The nanobody covers a surface of a thioesterase domain-containing protein that runs along a helix, around a loop and onto the adjoining strand. All structures and binding effects here are model predictions, and experiments might show otherwise.

Target sequence: MFGMKAGKLGPGRATLTLDTGPRHSHPQGVHGGVLAALADTALAMAIFTRLPARTWISTVEMKINYLAPHQRGRLRADARVLRQGKRWAVGEVEIRNSARELVAKSLLTYSIRPHEEKG

Starting nanobody: EVQLVESGGGTVQPGGSLRLSCEVSGTISIIYEMGWDRQAPGKQRELVATINMAGIIHYADSVKGRFAISRDKDKNTVYLEMNNLKPEDTAVYYCDVMSSKPGLSDFRESWGQGTQVTVSS

Backbone model:
Amino acid sequence: MFGMKAGKLGPGRATLTLDTGPRHSHPQGVHGGVLAALADTALAMAIFTRLPARTWISTVEMKINYLAPHQRGRLRADARVLRQGKRWAVGEVEIRNSARELVAKSLLTYSIRPHEEKG
Amino acid sequence: EVQLVESGGGTVQPGGSLRLSCEVSGTISIIYEMGWDRQAPGKQRELVATINMAGIIHYADSVKGRFAISRDKDKNTVYLEMNNLKPEDTAVYYCDVMSSKPGLSDFRESWGQGTQVTVSS
């Protein structure tokens, strides 16, 4: 599991951490794509706490706001599901640094489908 | 890439027991679900058991109470304890892993080559 480490899992909730280093950053700070990937993965983990067996999910939409710069150190993503039905889930992720500053906030929508329908 | 190695198959008499294991290796970010499918000759592949990253377990009705799935998350290994085996349990058993693709959110499913379980007198 490269770079990202799963933390607490609960019904519709997940924590994911990333220790950032040079390969996650350019000189001005951590790449926005890394923050987006962290948020996306964290919510997927939260959704899996409520999924039936052999269920596929895909990100349909993701909005992320980058709220503070972050250079190095540990990032923590806290994900929670806001609504999860049979075919759709919506949730949010907050990413904070070790000083507990809000670095990014994201709202995401996932599609949900049984594994055999993927073909 | 993800590689899966199944072991533990074999031939047993009705009422016997076997323990399957599947070790998952390779480069991956998150493993969301691990499990076992089976396919008997001339039949469709069917779900046997799953365990997801939150520890939630599902069994097919045909094996509930007789089979037990577990995982060692430190070693990315999933086990299937099969007890009170019946002739209808004869099949090739496949390890199945649902994991993240590199990048955003799309999932990939990886399968092992399978291990034969035969229950005959």

Numbering is sequential along each chain, not by an antibody scheme, and residues belong to the binder unless assigned to the target. Initially, CDR1 and CDR2 lie against the helix around target Met45 and Phe48, and CDR3 meets the strand around target Trp56. In between, Glu33, Asp37 and Asp96 form salt bridges with target Arg54.

The first mutant is M98R/L104F, in CDR3. Met98 rests against target Phe48, Arg54 and Trp56, while Leu104 grazes target Asp40. Predicted binding is improved, and this becomes the current lead. Arg98 hydrogen-bonds to the backbone of target Arg54, which may offset the proximity of like charges. Phe104 makes only marginal contact, but neither substitution is tested alone.

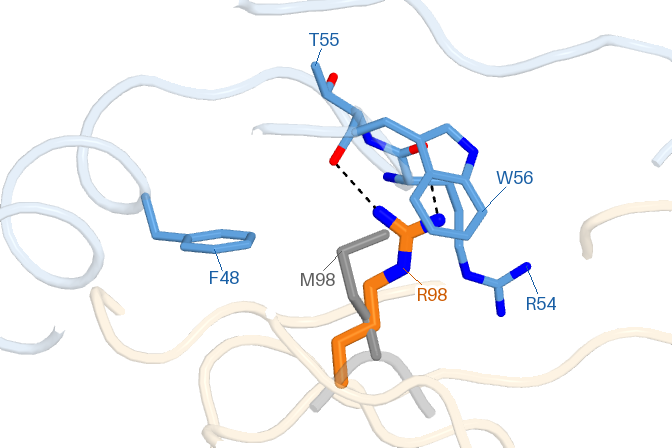
M98R beside target Phe48, Arg54 and Trp56, with the old side chain gray, the new one orange and target residues blue. Each close-up shows one of several predicted models, with close polar atoms joined by dashes; the discussion ignores those that don't recur across predictions.

S29F/I30R alters CDR1, where Ser29 has no stable partner and Ile30 contacts target Thr41. The pair is predicted to be neutral and is not retained. Arg30 forms a salt bridge with target Asp40 and a hydrogen bond with target Thr41, while Phe29 brushes the target's N-terminus. Leu47 loses contact with target Arg54, possibly offsetting these gains.

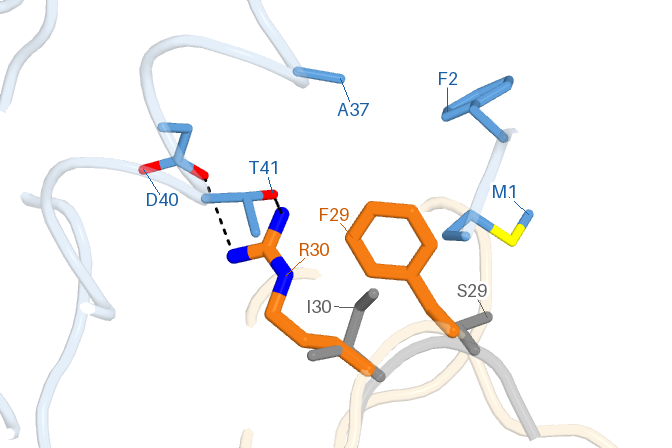
S29F/I30R near target Phe2, Asp40 and Thr41, with the old binder superposed on the new pose.

I30R/F107P/R108S again replaces Ile30, along with Phe107, which lies against target Trp56 and Ile57, and the unengaged Arg108. The calculation favors this mutant, and all three substitutions are carried forward. Arg30 again bonds to target Asp40 and Thr41, while Pro107 contacts target Trp56 and Ser108 skims it. Since I30R brings no net gain alongside S29F, the CDR3 changes may contribute, perhaps through proline stiffening the loop.

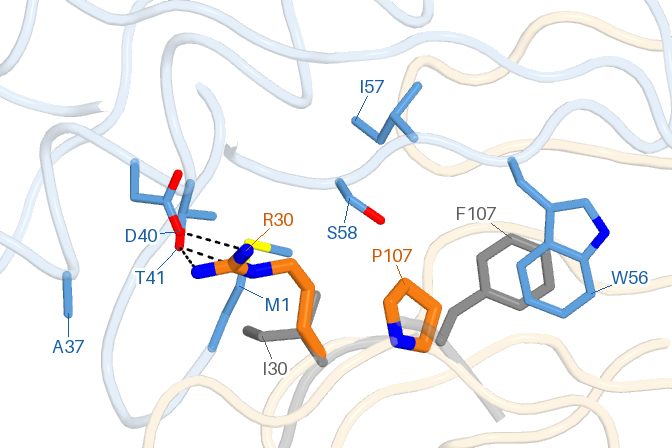
I30R and F107P near target Asp40, Thr41 and Trp56, with the old binder superposed on the new pose.

Next is E33K/N52K/I56V/S108R. Glu33 binds both the side chain and backbone of target Arg54, and Ser108 grazes target Trp56. In CDR2, Asn52 hydrogen-bonds to the backbone of target Phe48, and Ile56 touches target Thr49. The combination is predicted to be severely damaging. No reliable pose emerges, although repulsion between Lys33 and target Arg54 is a plausible cause.

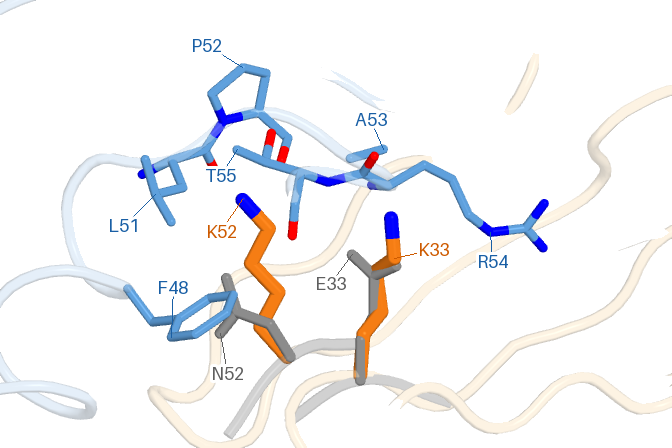
E33K and N52K near target Phe48 and Arg54, with the mutant superposed on the earlier pose.

In S29F/K101P/G103L, the outgoing Ser29 lightly contacts target Met1, and Lys101 and Gly103 in CDR3 have no lasting partners. Predicted binding is essentially unchanged, so the current lead stands. Phe29 settles against target Phe2 and Ala37, while Pro101 and Leu103 remain unengaged. The added nonpolar contact appears to be worth little in this background.

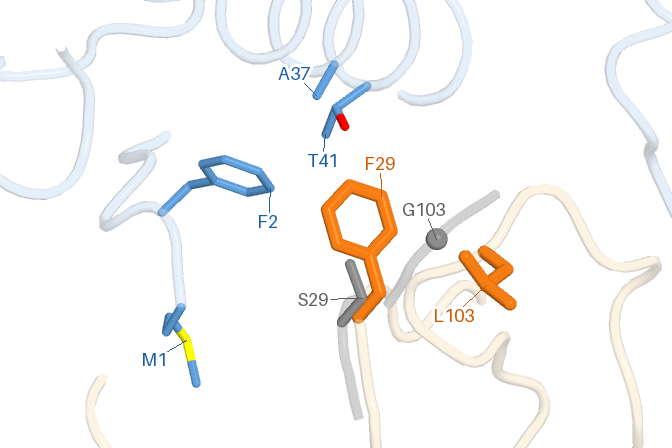
S29F and G103L with target Met1, Phe2, Ala37 and Thr41.

T50Y/A54L/H58A/F104V mainly affects CDR2. Thr50 contacts target Ala53 and Arg54, Ala54 meets target Phe48 and Thr49, and His58 covers target Pro52 and Ala53. Phe104 now lies on the helix around target Ala37. This mutant is strongly disfavored by the calculation. It cannot be placed with confidence, so crowding by Tyr50 or Leu54, or lost packing at the shortened side chains, remains conjecture.

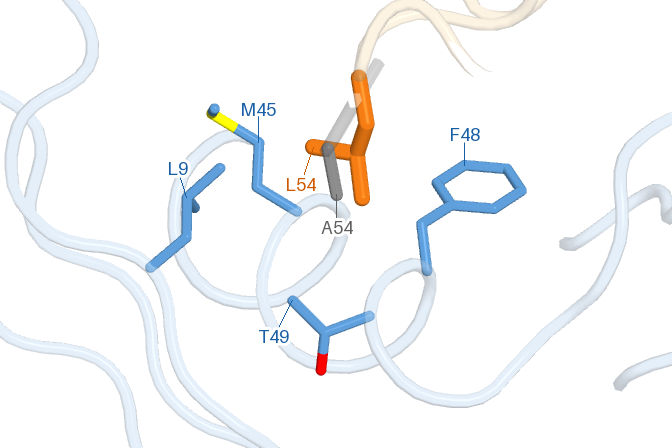
A54L with target Leu9, Met45, Phe48 and Thr49.

S29F/R98N/P102G/G103L replaces the marginally engaged Ser29, the free Pro102 and Gly103, and Arg98, which contacts target Trp56 and hydrogen-bonds to target His115 and the target Arg54 backbone. The set is predicted to be beneficial and becomes the current lead. Phe29, Asn98 and Leu103 touch target Ala37, Trp56 and Asp40, respectively, and Phe104 gains contact with target Thr59. Removing a positive charge beside target Arg54 may help, and Gly102, though making no steady contact, may let the loop resettle.

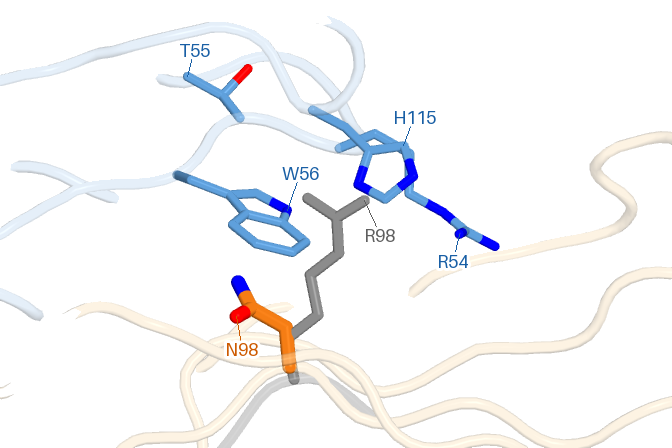
R98N with target Arg54, Thr55, Trp56 and His115.

F29L/R30S/N52Q changes residues facing the helix: Phe29 on target Ala37, Arg30 bonded to target Asp40 and Thr41, and Asn52 bonded to the target Phe48 backbone. Predicted binding is greatly reduced. Leu29 shifts to target Phe2, Ser30 makes neither of arginine's bonds, and the longer Gln52 touches target Phe48 without a hydrogen bond. Glu33 also loses its salt bridge. Together, these polar losses probably explain the decline.

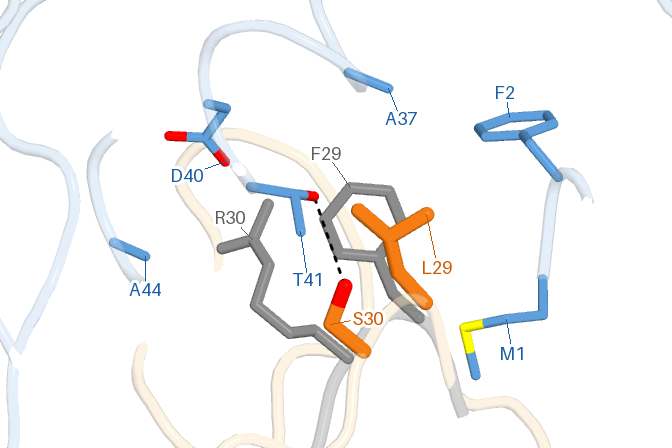
F29L and R30S with target Phe2, Ala37, Asp40 and Thr41.

In E33K/M53L/A54M/D96Y, the original Glu33 and Asp96 pair with target Arg54, while Met53 and Ala54 cover the helix around target Phe48. The substitutions are predicted to be highly deleterious. No dependable pose is available to interpret, but replacing both acids, one with a base, probably leaves target Arg54 poorly compensated.

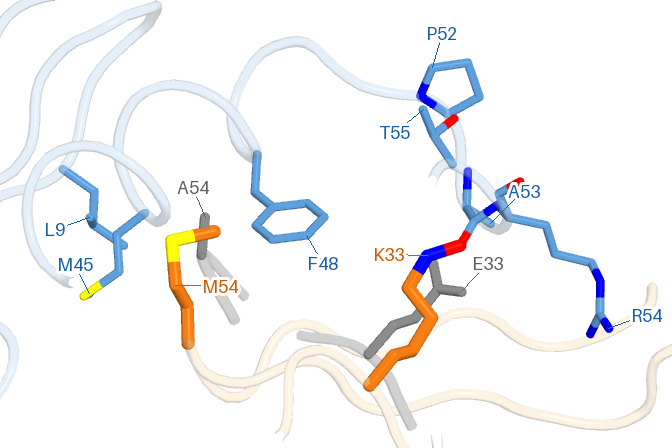
E33K and A54M with target Met45, Phe48 and Arg54.

Y32I/S108F exchanges Tyr32, which spans target Phe48 and Ile57, and Ser108, at the edge of target Trp56. The calculation strongly disfavors the pair. Ile32 reaches only target Phe48, Phe108 finds no stable partner, and Arg30 fits less closely against target Asp40. Position 32 may need the reach of a ring to bridge helix and strand, although S108F could share responsibility.

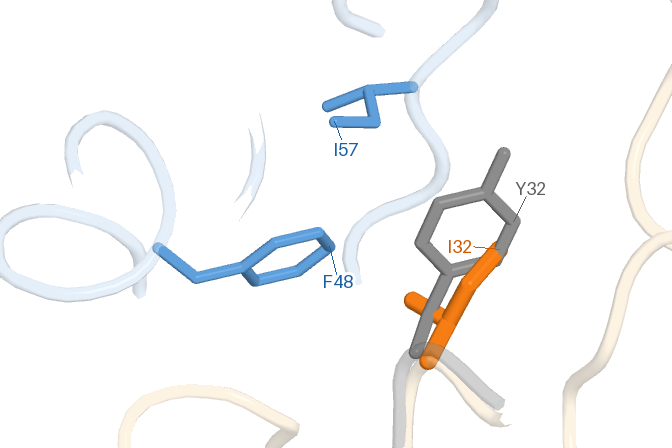
Y32I with target Phe48 and Ile57.

E33H/A54I replaces Glu33 at target Arg54 and the small Ala54 on target Phe48 and Thr49. A large reduction in predicted binding follows. His33 still touches the arginine, but without the salt bridge or hydrogen bond. Ile54 additionally reaches target Leu9 and Met45, yet Asn52 loses its backbone bond, and Met53 and Ile56 lose helix contacts, suggesting that the extra bulk displaces CDR2.

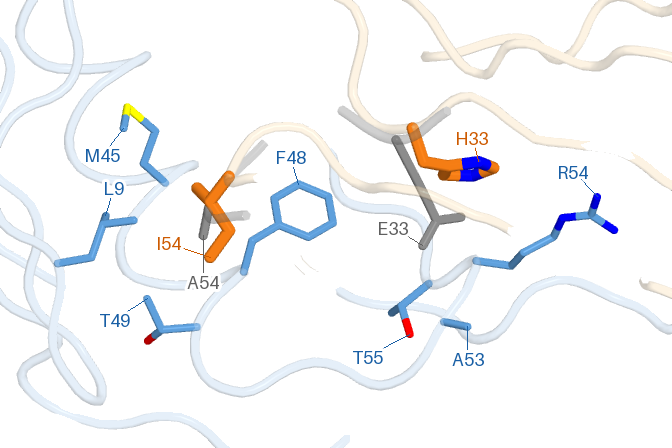
E33H and A54I with target Leu9, Met45, Phe48 and Arg54.

F29Y/D96R/F104L/E109Q involves Phe29 on target Ala37, Asp96 paired with target Arg54, Phe104 on target Thr59, and Glu109 at target Trp56 and His115. The mutant is predicted to be damaging. Tyr29 adds a hydrogen bond to target Asp40, and Leu104 and Gln109 keep their predecessors' partners. Arg96, however, puts positive charge beside target Arg54, and the Glu33 salt bridge disappears, making electrostatics the likeliest cause.

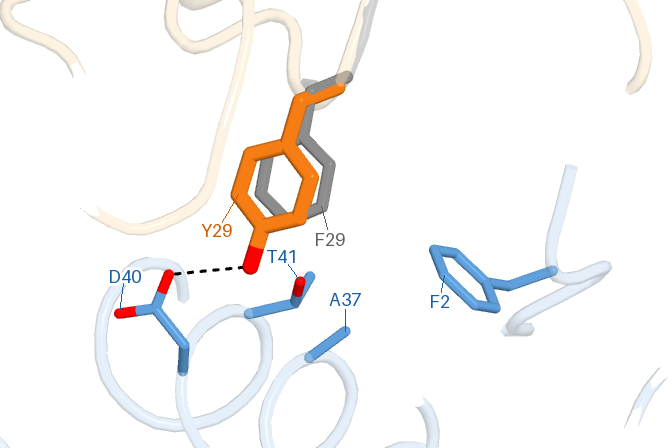
F29Y with target Phe2, Ala37, Asp40 and Thr41.

With Y32F/N98M/L103K, the affected contacts are Tyr32 with target Phe48 and Ile57, Asn98 with target Trp56, and Leu103 with target Asp40. Predicted binding is reduced. Phe32 preserves the ring's contacts, Met98 extends to target Phe48 and Thr55, and Lys103 touches target Asp40 and Thr59 without forming a salt bridge. These contacts do not explain the loss.

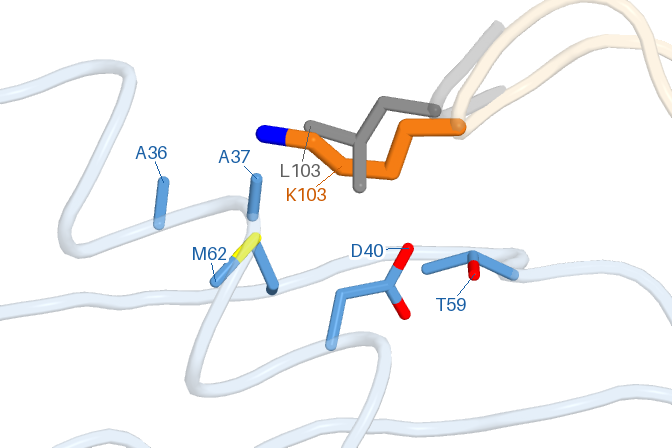
L103K with target Ala37, Asp40, Thr59 and Met62.

T50Q/F104V/P107M replaces Thr50 against target Ala53 and Arg54, Phe104 against target Thr59, and Pro107 against target Trp56. This combination is disfavored by the calculation. Gln50 hydrogen-bonds to the target Arg54 backbone and Met107 reaches target Ile57, but Val104 disengages, Glu33 loses its salt bridge and Asn98 leaves target Trp56. The new interactions appear not to repay those lost.

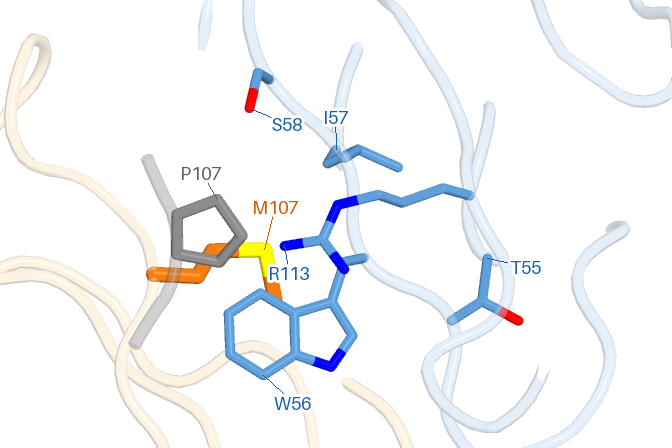
P107M with target Trp56, Ile57 and Ser58.

In E33K/D106N, the residues replaced are Glu33, bonded to target Arg54, and Asp106, which only skirts target Ser58. Predicted binding is sharply reduced. Lys33 hydrogen-bonds to the target Thr55 backbone instead, and Asp96 also loses its salt bridge with target Arg54. Because Asn106 remains peripheral, charge reversal at position 33 is the more probable cause.

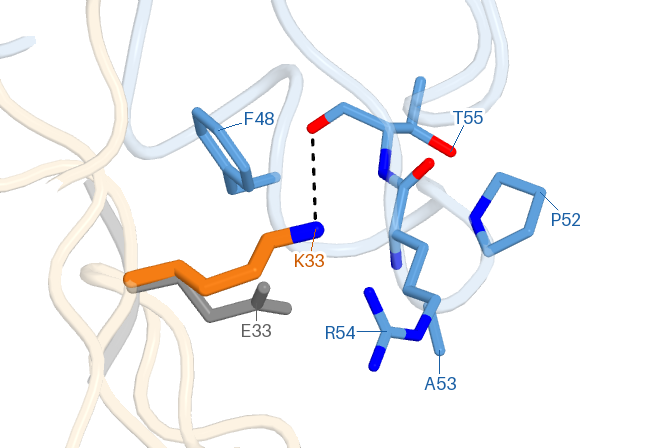
E33K with target Phe48, Arg54 and Thr55.

E33Y/M53L/L103M/F104T alters Glu33 at target Arg54, Met53 on target Ala44, Met45 and Phe48, Leu103 on target Asp40, and Phe104 on target Thr59. The result is predicted to be strongly deleterious. Leu53 and Met103 keep the earlier partners, but Tyr33 merely rests against the arginine, Thr104 disengages and Pro107 leaves target Trp56. Loss of the acid probably contributes, consistent with the other Glu33 replacements.

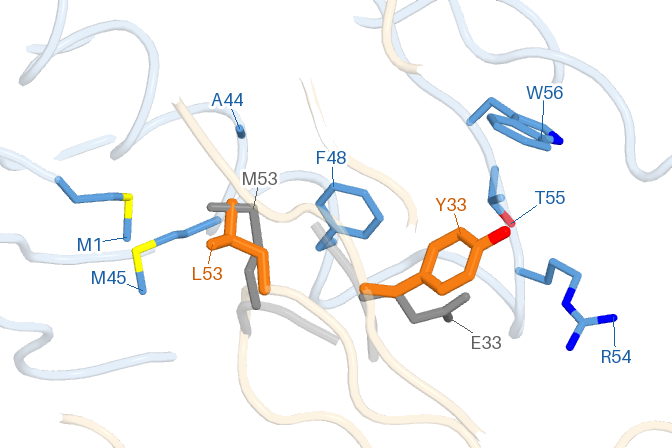
E33Y and M53L with target Ala44, Met45, Phe48 and Arg54.

The best design overall is the lead established by S29F/R98N/P102G/G103L, which differs from the starting nanobody by S29F/I30R/M98N/P102G/G103L/L104F/F107P/R108S. Its predicted binding is greatly improved over the start, and its interface is modelled with confidence.

Final sequence: EVQLVESGGGTVQPGGSLRLSCEVSGTIFRIYEMGWDRQAPGKQRELVATINMAGIIHYADSVKGRFAISRDKDKNTVYLEMNNLKPEDTAVYYCDVNSSKGLFSDPSESWGQGTQVTVSS

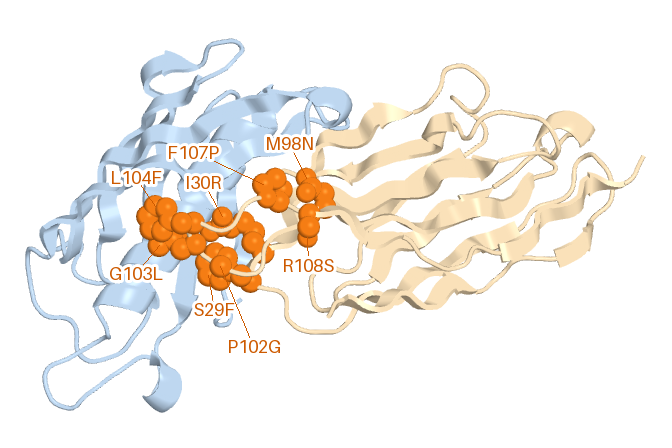
The final complex, with the target pale blue, the binder pale orange and side chains that differ from the start as orange spheres.

The predictions favor, above all, an acidic setting for target Arg54, supplied by Glu33, Asp37 and Asp96. Along the helix, they favor Arg30 for target Asp40 and Thr41, Asn52 for the target Phe48 backbone, and nonpolar Met53 beside a small Ala54. Tyr32 provides an aromatic bridge between target Phe48 and Ile57, and a compact Thr50 suits the target loop. On the strand side, the preferred arrangement places Asn98, Pro107 and Glu109 around target Trp56, and Phe104 against target Thr59. These preferences are inferred from grouped substitutions. The calculations argue against losing the acids at positions 33 and 96, enlarging positions 50 and 54, or trading established salt bridges and backbone hydrogen bonds for extra nonpolar contact.